Fitting a nanobody to a bacterial nucleotidyltransferase

The surface this nanobody covers has a hydrophobic patch of phenylalanines and isoleucines, bordered by an aspartate-rich loop and by arginines. It belongs to a putative bacterial nucleotidyltransferase.

Target sequence: MKASEALDLHREEIRRIILANKAENPRVFGSVATGLDDEDSDLDILLDPTDGMDLFDLNGLANDLEELLHVSVDVITERSIRPRFRDSILSSTRPL

Starting nanobody: QVQLVESGGGLVQAGDSLTLSCAASGRSVKRYNMGWFRQHPGKEREFVASISKLFGSIYYADSVKGRFTISRDDVKNMVYLQMNSLKPEDTAVYYCAADGSLFGSDDAGEYDYWGQGTQVTVSS

Co-folded model of the target and the binder:
């Protein structure tokens, strides 16, 4: 199953999990956001942390979503974006 | 785990063109940031070009910009480096490399998988 298909199938549950885990404003980026994903593509999620979210929280959230979706999931914040990718990522996001 | 094999190196004259190929096996090249690096005699490996898994973004070292072109063929599972207007200072062993992290890099230390290298010699 492609990441875009897993997203469409589970969109409301994904939002609920994210909001329950110290994060808000989830957006997709990468190949799913551009419509170019395939069976090997990750689901790439950009979100805003709340309430002192740390790396353990972020990694735990990514793992929970991978268990739900059975696709590889990357979860990042704006602070973790490497400068050379910042404009490309931020201009390509779509709301989750 | 991906295995990488470079080919296409050789002896050429200044001004010539040459295409290097990197055949990947075990995993699709689409899952990796793919890079070309080169090593001049007595020097550390230096970045030449990369194509990121994120957006297929392409980056070049300043010394090769406008002369070299990196490309990827996902069907054949190949990465190429087209080298035009070759100069004697392009003489080096060229390496194909792969990195599975989300973001690509110019830093050889971030790449986990490497080919054996192919020698390019540009005579004046």
């Amino acid at each position: 199953m492609k990441a875009s298909e897993a997203l469409d199938l589970h969109r409301e549950e994904i939002r609920r999990i994210i909001l329950a885990n110290k994060a808000e404003n989830p957006r997709v980026f990468g190949s799913v956001a551009t419509g170019l994903d395939d069976e090997d593509s990750d689901l790439d999620i950009l979100l805003d942390p709340t309430d002192g979210m740390d790396l353990f929280d972020l990694n735990g959230l990514a793992n929970d979503l991978e268990e739900l979706l059975h696709v590889s999931v990357d979860v990042i914040t704006e602070r973790s974006i490497r400068p050379r990718f910042r404009d490309s990522i931020l201009s390509s996001t779509r709301p989750l | 785990q991906v295995q990488l094999v470079e080919s296409g190196g050789g002896l050429v004259q200044a001004g010539d063109s040459l295409t290097l190929s990197c055949a990947a096996s075990g995993r699709s090249v689409k899952r990796y940031n793919m890079g070309w690096f080169r090593q001049h005699p007595g020097k550390e490996r230096e970045f030449v070009a990369s194509i990121s898994k994120l957006f297929g973004s392409i980056y070049y070292a300043d010394s090769v910009k406008g002369r070299f072109t990196i490309s990827r063929d996902d069907v054949k599972n190949m990465v190429y480096l087209q080298m035009n207007s070759l100069k004697p200072e392009d003489t080096a062993v060229y390496y194909c490399a792969a990195d599975g992290s989300l973001f690509g890099s110019d830093d050889a230390g971030e790449y986990d998988y490497w080919g054996q290298g192919t020698q390019v010699t540009v005579s004046s």

Every structure here is computed, and every verdict on binding is a prediction rather than a measurement. Numbering runs sequentially along each chain, without an antibody scheme.

Initially, the nanobody's binding loops, CDR1 to CDR3, cover the patch with Leu54, Phe55 and Phe103. Its Lys30, Arg31 and Lys53 pair with the target's Asp38, Asp40 and Asp42, while its Asp106 and Glu110 pair with the target's Arg84 and Arg82. Each variant is built on and compared with the best nanobody so far, called the reference.

What does Y59Q in CDR2 do? Prediction: binding improves, and this variant becomes the reference. Tyrosine rests against the target's Arg84; glutamine keeps that contact and adds a hydrogen bond, which may explain the gain. Elsewhere, the nanobody's Arg31 gains a salt bridge to target Asp42, while its Phe55 loses contact with target Gly30 and Ser92.

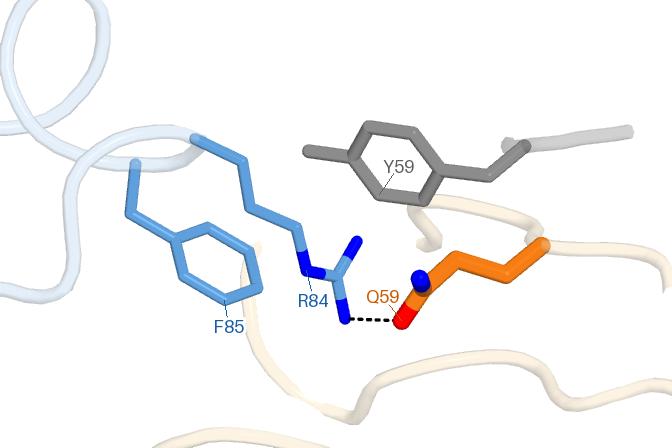
Y59Q beside target Arg84 and Phe85, with the old side chain gray, the new one orange and the target residues blue. These views use one predicted model apiece and draw its polar contacts as dashes; the discussion ignores those that don't recur across predictions.

What about S57T in CDR2 with L102F and F103I in CDR3? Prediction: the calculation strongly disfavors them. The variant cannot be placed reliably, so its contacts are unknown. In the reference, Ser57 hydrogen-bonds to target Arg84, Leu102 meets target Phe29 and Ile76, and Phe103 nestles among target Ile81, Arg82, Phe85 and Ile89. Polar stays polar and hydrophobic stays hydrophobic, suggesting that shape matters.

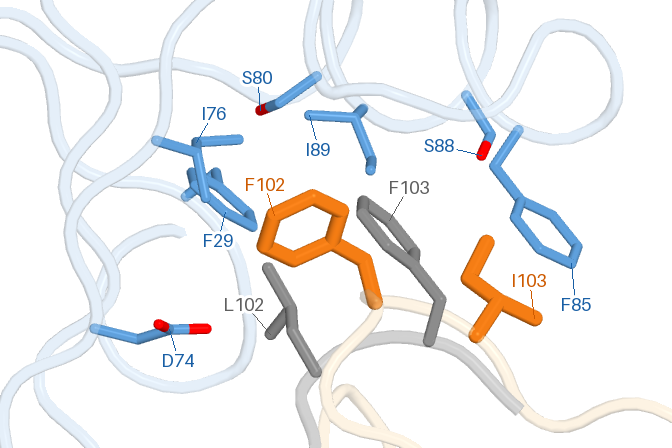
L102F and F103I near target Phe29, Ile76, Phe85 and Ile89.

How do L54R and S57F in CDR2 fare with S105L in CDR3? Prediction: a much weaker binder is expected, with no dependable model of the complex. Leu54 lies against the target's Phe29 and Phe85, where burying a charge could be costly, though the other replacements may contribute.

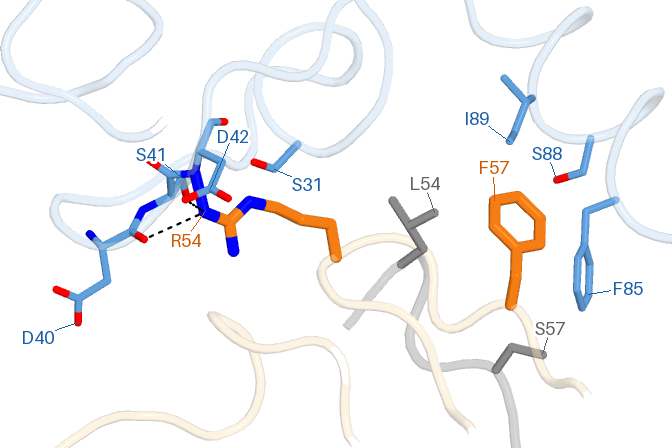
L54R and S57F with target Asp40, Asp42, Phe85 and Ser88.

What happens when S28V and R31W in CDR1 accompany L54Y? Prediction: binding falls sharply, and the nanobody's position becomes uncertain. Ser28 and Arg31 both contact the target's Asp40 in the reference. Hydrophobic side chains may suit that acidic loop poorly, or tyrosine may crowd the leucine's site.

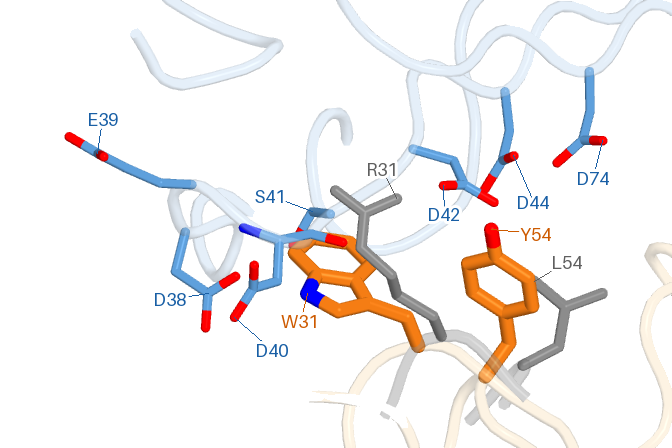
R31W and L54Y, overlaid on the reference pose, near target Asp38, Asp40 and Asp42.

And L54N, L102I and F103L together? Prediction: the variant badly underperforms in silico. No trustworthy arrangement emerges, but all the original side chains touch the hydrophobic patch. Added polarity, altered branching and a lost ring could each loosen that fit.

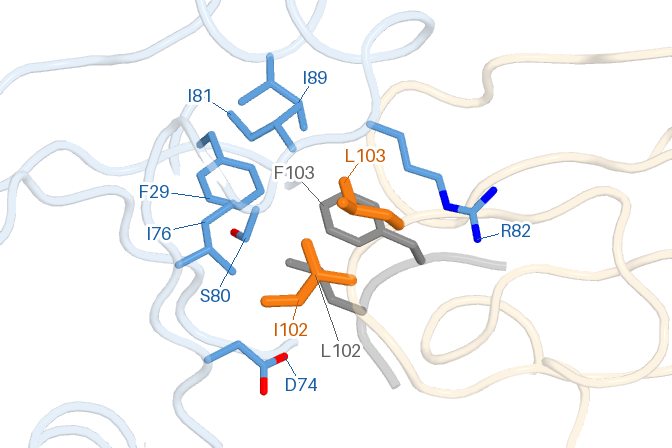
F103L and L102I near target Phe29, Ile76, Ile81 and Ile89.

What does F55H in CDR2 do alone? Prediction: the nanobody is expected to bind far more weakly. Phe55 leans on the target's Ser88 and Ile89, whereas histidine's contacts cannot be assigned. Its smaller, more polar ring is probably a poor cover for this helix.

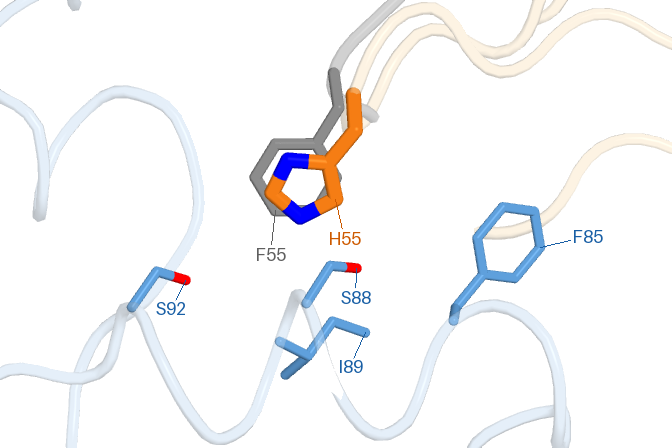
F55H beside target Phe85, Ser88, Ile89 and Ser92.

How does S52A in CDR2 compare? Prediction: binding is essentially unchanged, and the reference stays. Alanine contacts the target's Phe85 just as serine does, so the hydroxyl seems dispensable. The nanobody's Glu110 also loses its salt bridge to target Arg82, at no evident cost.

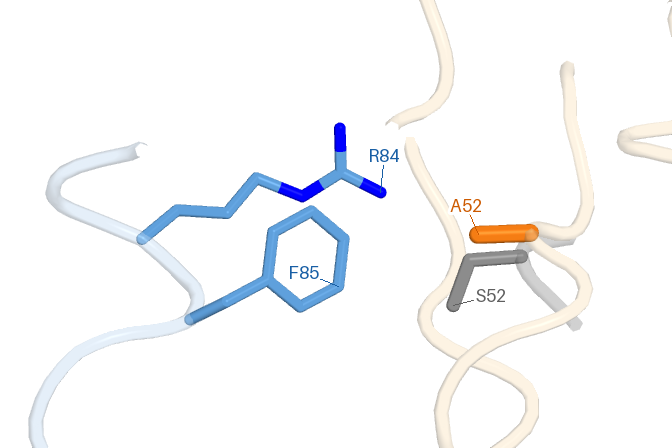
S52A beside target Arg84 and Phe85.

What comes of pairing R31D with F103I? Prediction: the pair is heavily disfavored, and its placement is unresolved. Arg31 forms a salt bridge with target Asp42, which aspartate might repel, and isoleucine may underfill the space Phe103 occupies. Either could be responsible.

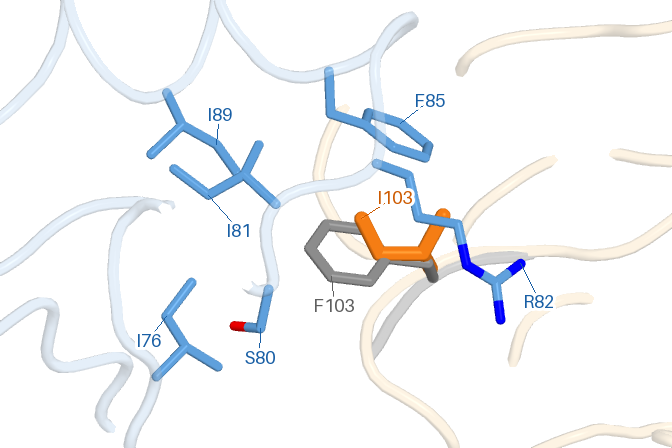
F103I, overlaid on the reference pose, among target Ile81, Arg82, Phe85 and Ile89.

What if S57F joins F103W and G104D in CDR3? Prediction: the variant is expected to bind more tightly, and all three replacements carry forward. Phe57 trades serine's hydrogen bond to target Arg84 for packing against it, and still touches target Phe85. Trp103 keeps phenylalanine's contacts and also reaches target Ile76. Where Gly104 offers a backbone hydrogen bond to target Arg82, Asp104 forms a salt bridge with target Arg84 and touches Phe85.

Elsewhere, the nanobody's Ser28 and Lys30 gain hydrogen bonds, while its Gln59 loses the one to target Arg84 and its Glu110 loses its salt bridge. Broader packing and charge pairing plausibly outweigh these losses, but no single replacement can be credited.

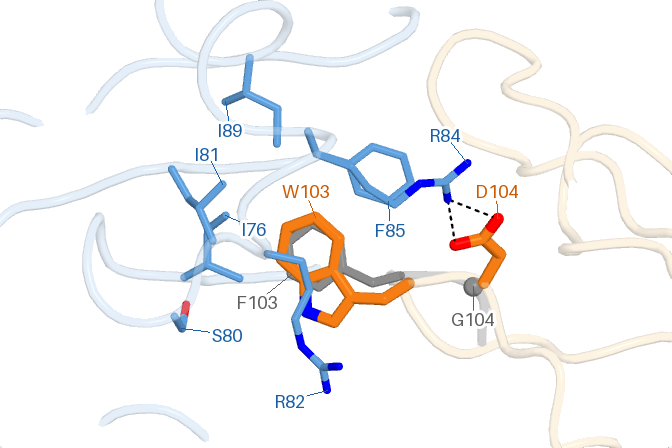
F103W and G104D with target Ile76, Arg82, Arg84 and Phe85.

What is the effect of L54G? Prediction: binding is greatly reduced, with no reliable complex to inspect. Glycine removes the side chain that meets the target's Phe29 and Phe85, probably leaving a gap and perhaps loosening CDR2. Here the loss traces to position 54 alone.

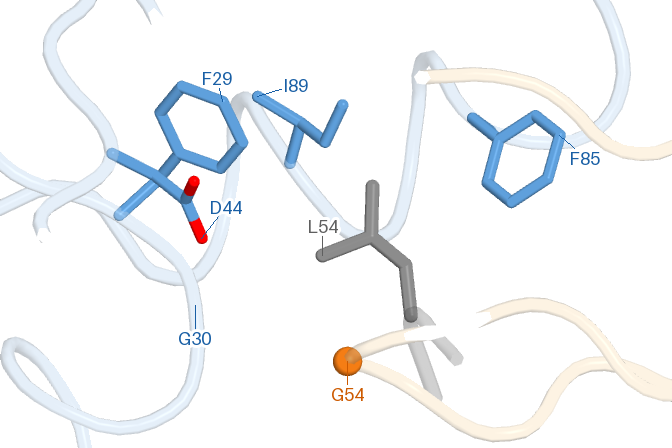
L54G near target Phe29, Phe85 and Ile89.

How do S28K and R31S perform in CDR1? Prediction: the variant outperforms the reference in silico and takes its place. Ser28 contacts target Asp40, whereas Lys28 forms a salt bridge with target Asp38. Ser31 only grazes the acidic loop, giving up arginine's bonds to target Asp40, Asp42 and Ser72. The positive charge may be better placed at 28, though contacts alone do not explain the gain.

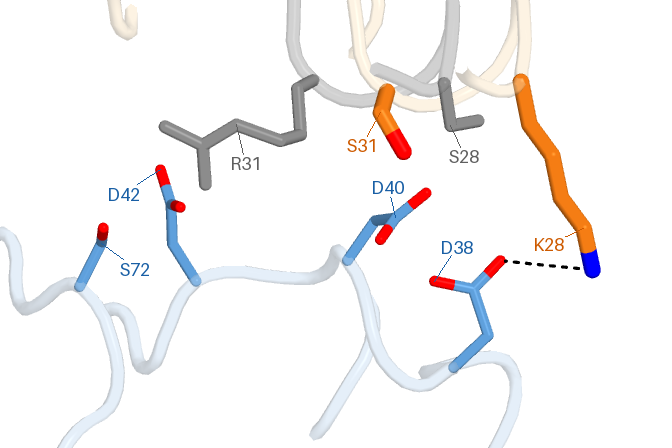
R31S and S28K with target Asp38, Asp40, Asp42 and Ser72.

What about S52P with G100N in CDR3? Prediction: a far weaker binder is expected, and its orientation is unclear. In the reference, Ser52 touches target Phe85 and Gly100 scarcely reaches target Asp42. Adding proline and removing glycine both restrict the backbone, so either could distort a loop.

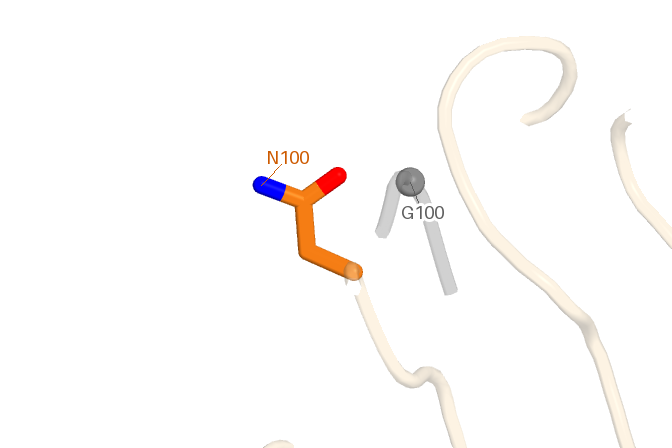
G100N, with no target residue close enough to draw.

What happens with the reversal W103F? Prediction: binding stays about level, and the reference keeps tryptophan. Phenylalanine loses the target's Ile76 but retains Ile81, Arg82, Phe85 and Ile89. Either ring appears adequate, which suggests that the earlier gain need not depend on tryptophan.

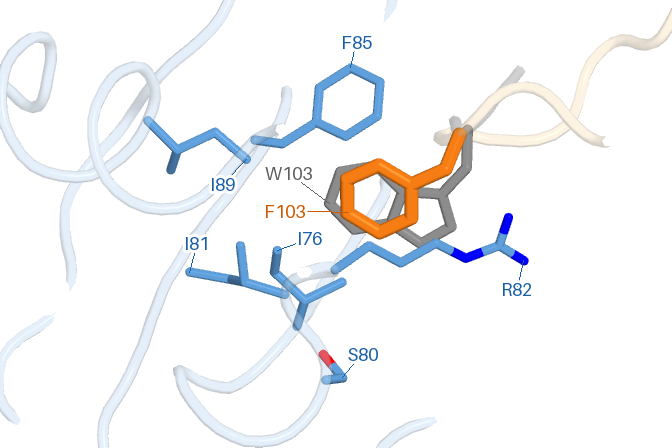
W103F among target Ile76, Ile81, Arg82, Phe85 and Ile89.

How does I58V in CDR2 fare? Prediction: the calculation has no real preference, so isoleucine stays. Both residues merely brush the target's Arg84, which probably explains why trimming a carbon matters little.

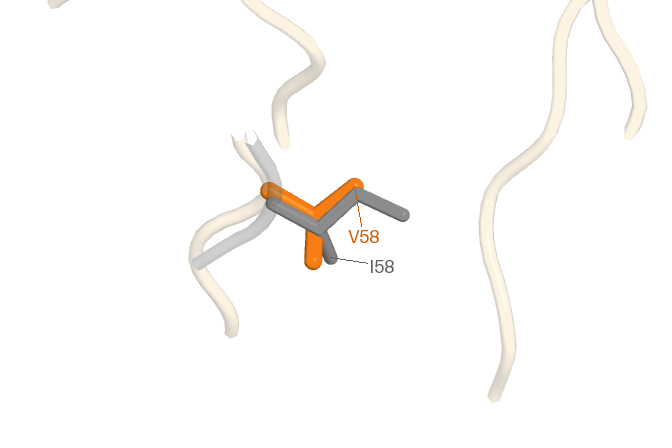
I58V, with no target residue within drawing range.

What does F57R do? Prediction: the variant is expected to bind more weakly. Phe57 lies against the target's Arg84, Phe85 and Ser88. Arginine keeps the Phe85 contact and hydrogen-bonds to Ser88 and the Arg84 backbone. Those bonds apparently fail to repay the lost ring packing, or the cost of bringing positive charges together.

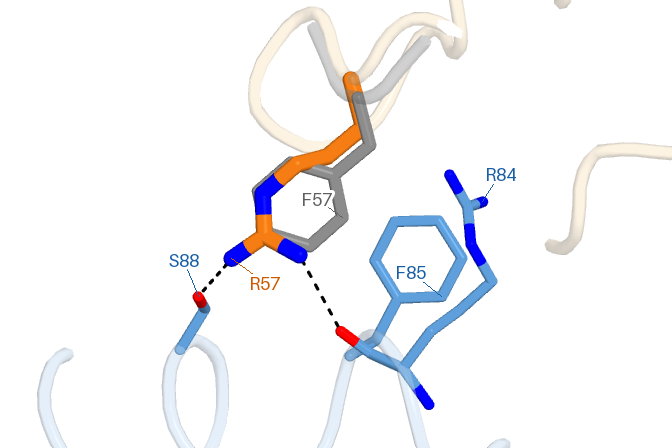
F57R beside target Arg84, Phe85 and Ser88.

What follows from S31K with F55N? Prediction: binding drops steeply, and the new contacts cannot be trusted. Ser31 hardly engages the target, while Phe55 covers target Ser88 and Ile89. Losing the ring is the likelier cause, although this pair cannot settle that.

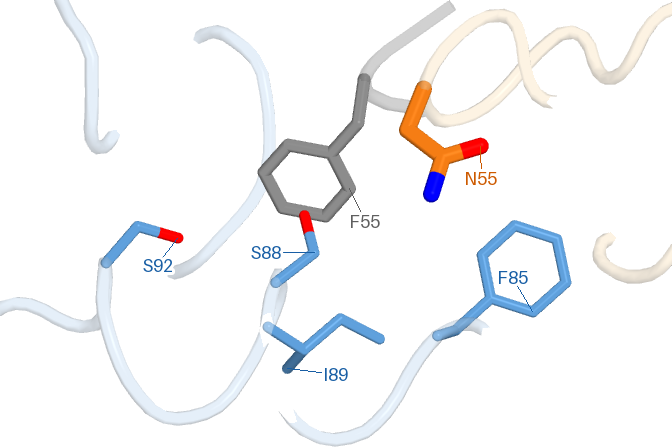
F55N near target Phe85, Ser88, Ile89 and Ser92.

And S31K with Q59W? Prediction: this combination underperforms in silico. Unlike serine, Lys31 bonds to the target's Asp40 backbone and Asp42, but Trp59 largely loses glutamine's contact with target Arg84. The nanobody's Lys28 gains a salt bridge to target Asp40, while its Lys30 and Leu102 lose contacts with target Leu36 and Phe29, respectively. Extra salt bridges seem not to offset the losses.

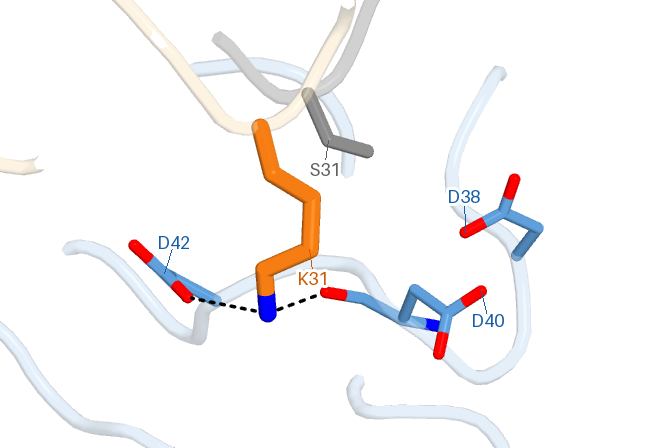
S31K beside target Asp38, Asp40 and Asp42.

What does F55N do by itself? Prediction: it is strongly disfavored by the calculation. Asparagine touches the target's Phe85 but gives up Ser88 and Ile89. Together with the histidine result, this points to a need for a large hydrophobic side chain.

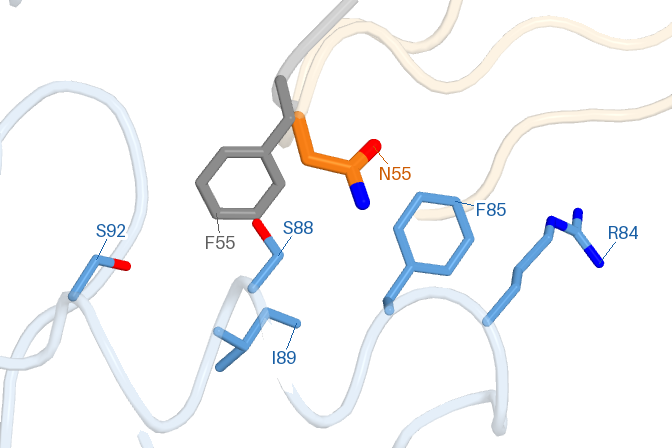
F55N with target Arg84, Phe85, Ser88 and Ile89.

How does I58F compare? Prediction: binding is about the same, and the reference stands. Isoleucine skims the target's Arg84, and phenylalanine hydrogen-bonds to it through its own backbone. As with valine, the side chain seems to contribute little.

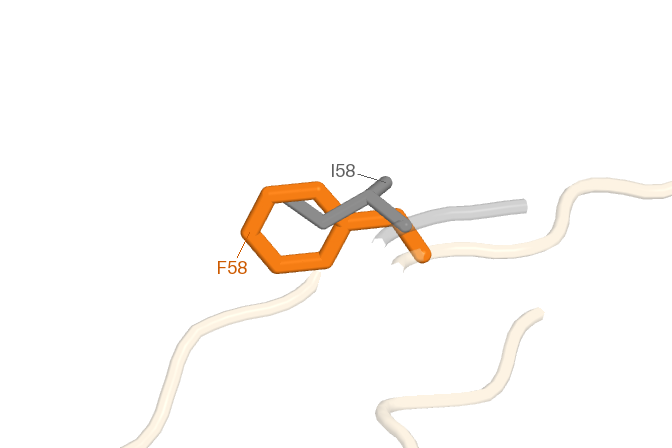
I58F, with no target residue near enough to show.

The best design overall carries S28K, R31S, S57F, Y59Q, F103W and G104D. It is predicted to bind far more tightly than the starting nanobody, and its interface is modelled with confidence.

Final nanobody: QVQLVESGGGLVQAGDSLTLSCAASGRKVKSYNMGWFRQHPGKEREFVASISKLFGFIQYADSVKGRFTISRDDVKNMVYLQMNSLKPEDTAVYYCAADGSLWDSDDAGEYDYWGQGTQVTVSS

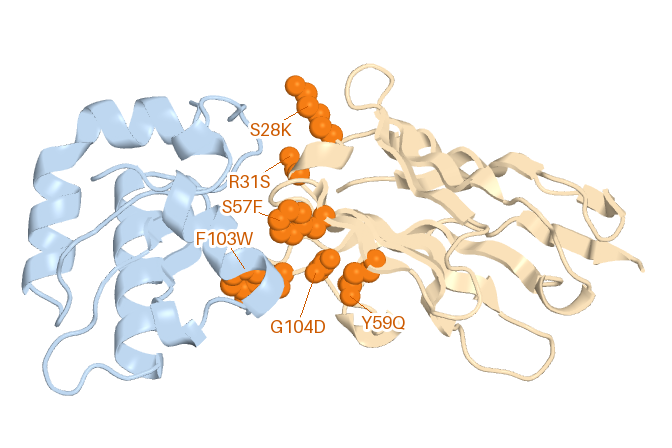
The whole final complex, with the target pale blue, the nanobody pale orange and the side chains that differ from the start as orange spheres.

For this target, the predictions favor a close hydrophobic fit at the center. The clearest cases are the nanobody's Leu54, against target Phe29 and Phe85, and its Phe55, against target Ser88 and Ile89. Phenylalanine is preferred to arginine at binder position 57, and either phenylalanine or tryptophan serves at 103. Keeping Leu102 and a ring at 103 looks prudent, though that evidence comes from combined replacements.

Around this center, the favored design matches charges: its Lys28 and Lys30 face target Asp38, its Lys53 faces target Asp42, and its Asp104 faces target Arg84, which its Gln59 also touches. Binder position 58 tolerates valine or phenylalanine, and 52 tolerates alanine. The predictions argue against stripping the side chain from 54, putting polar residues at 55, or sacrificing packing just to add hydrogen bonds and salt bridges.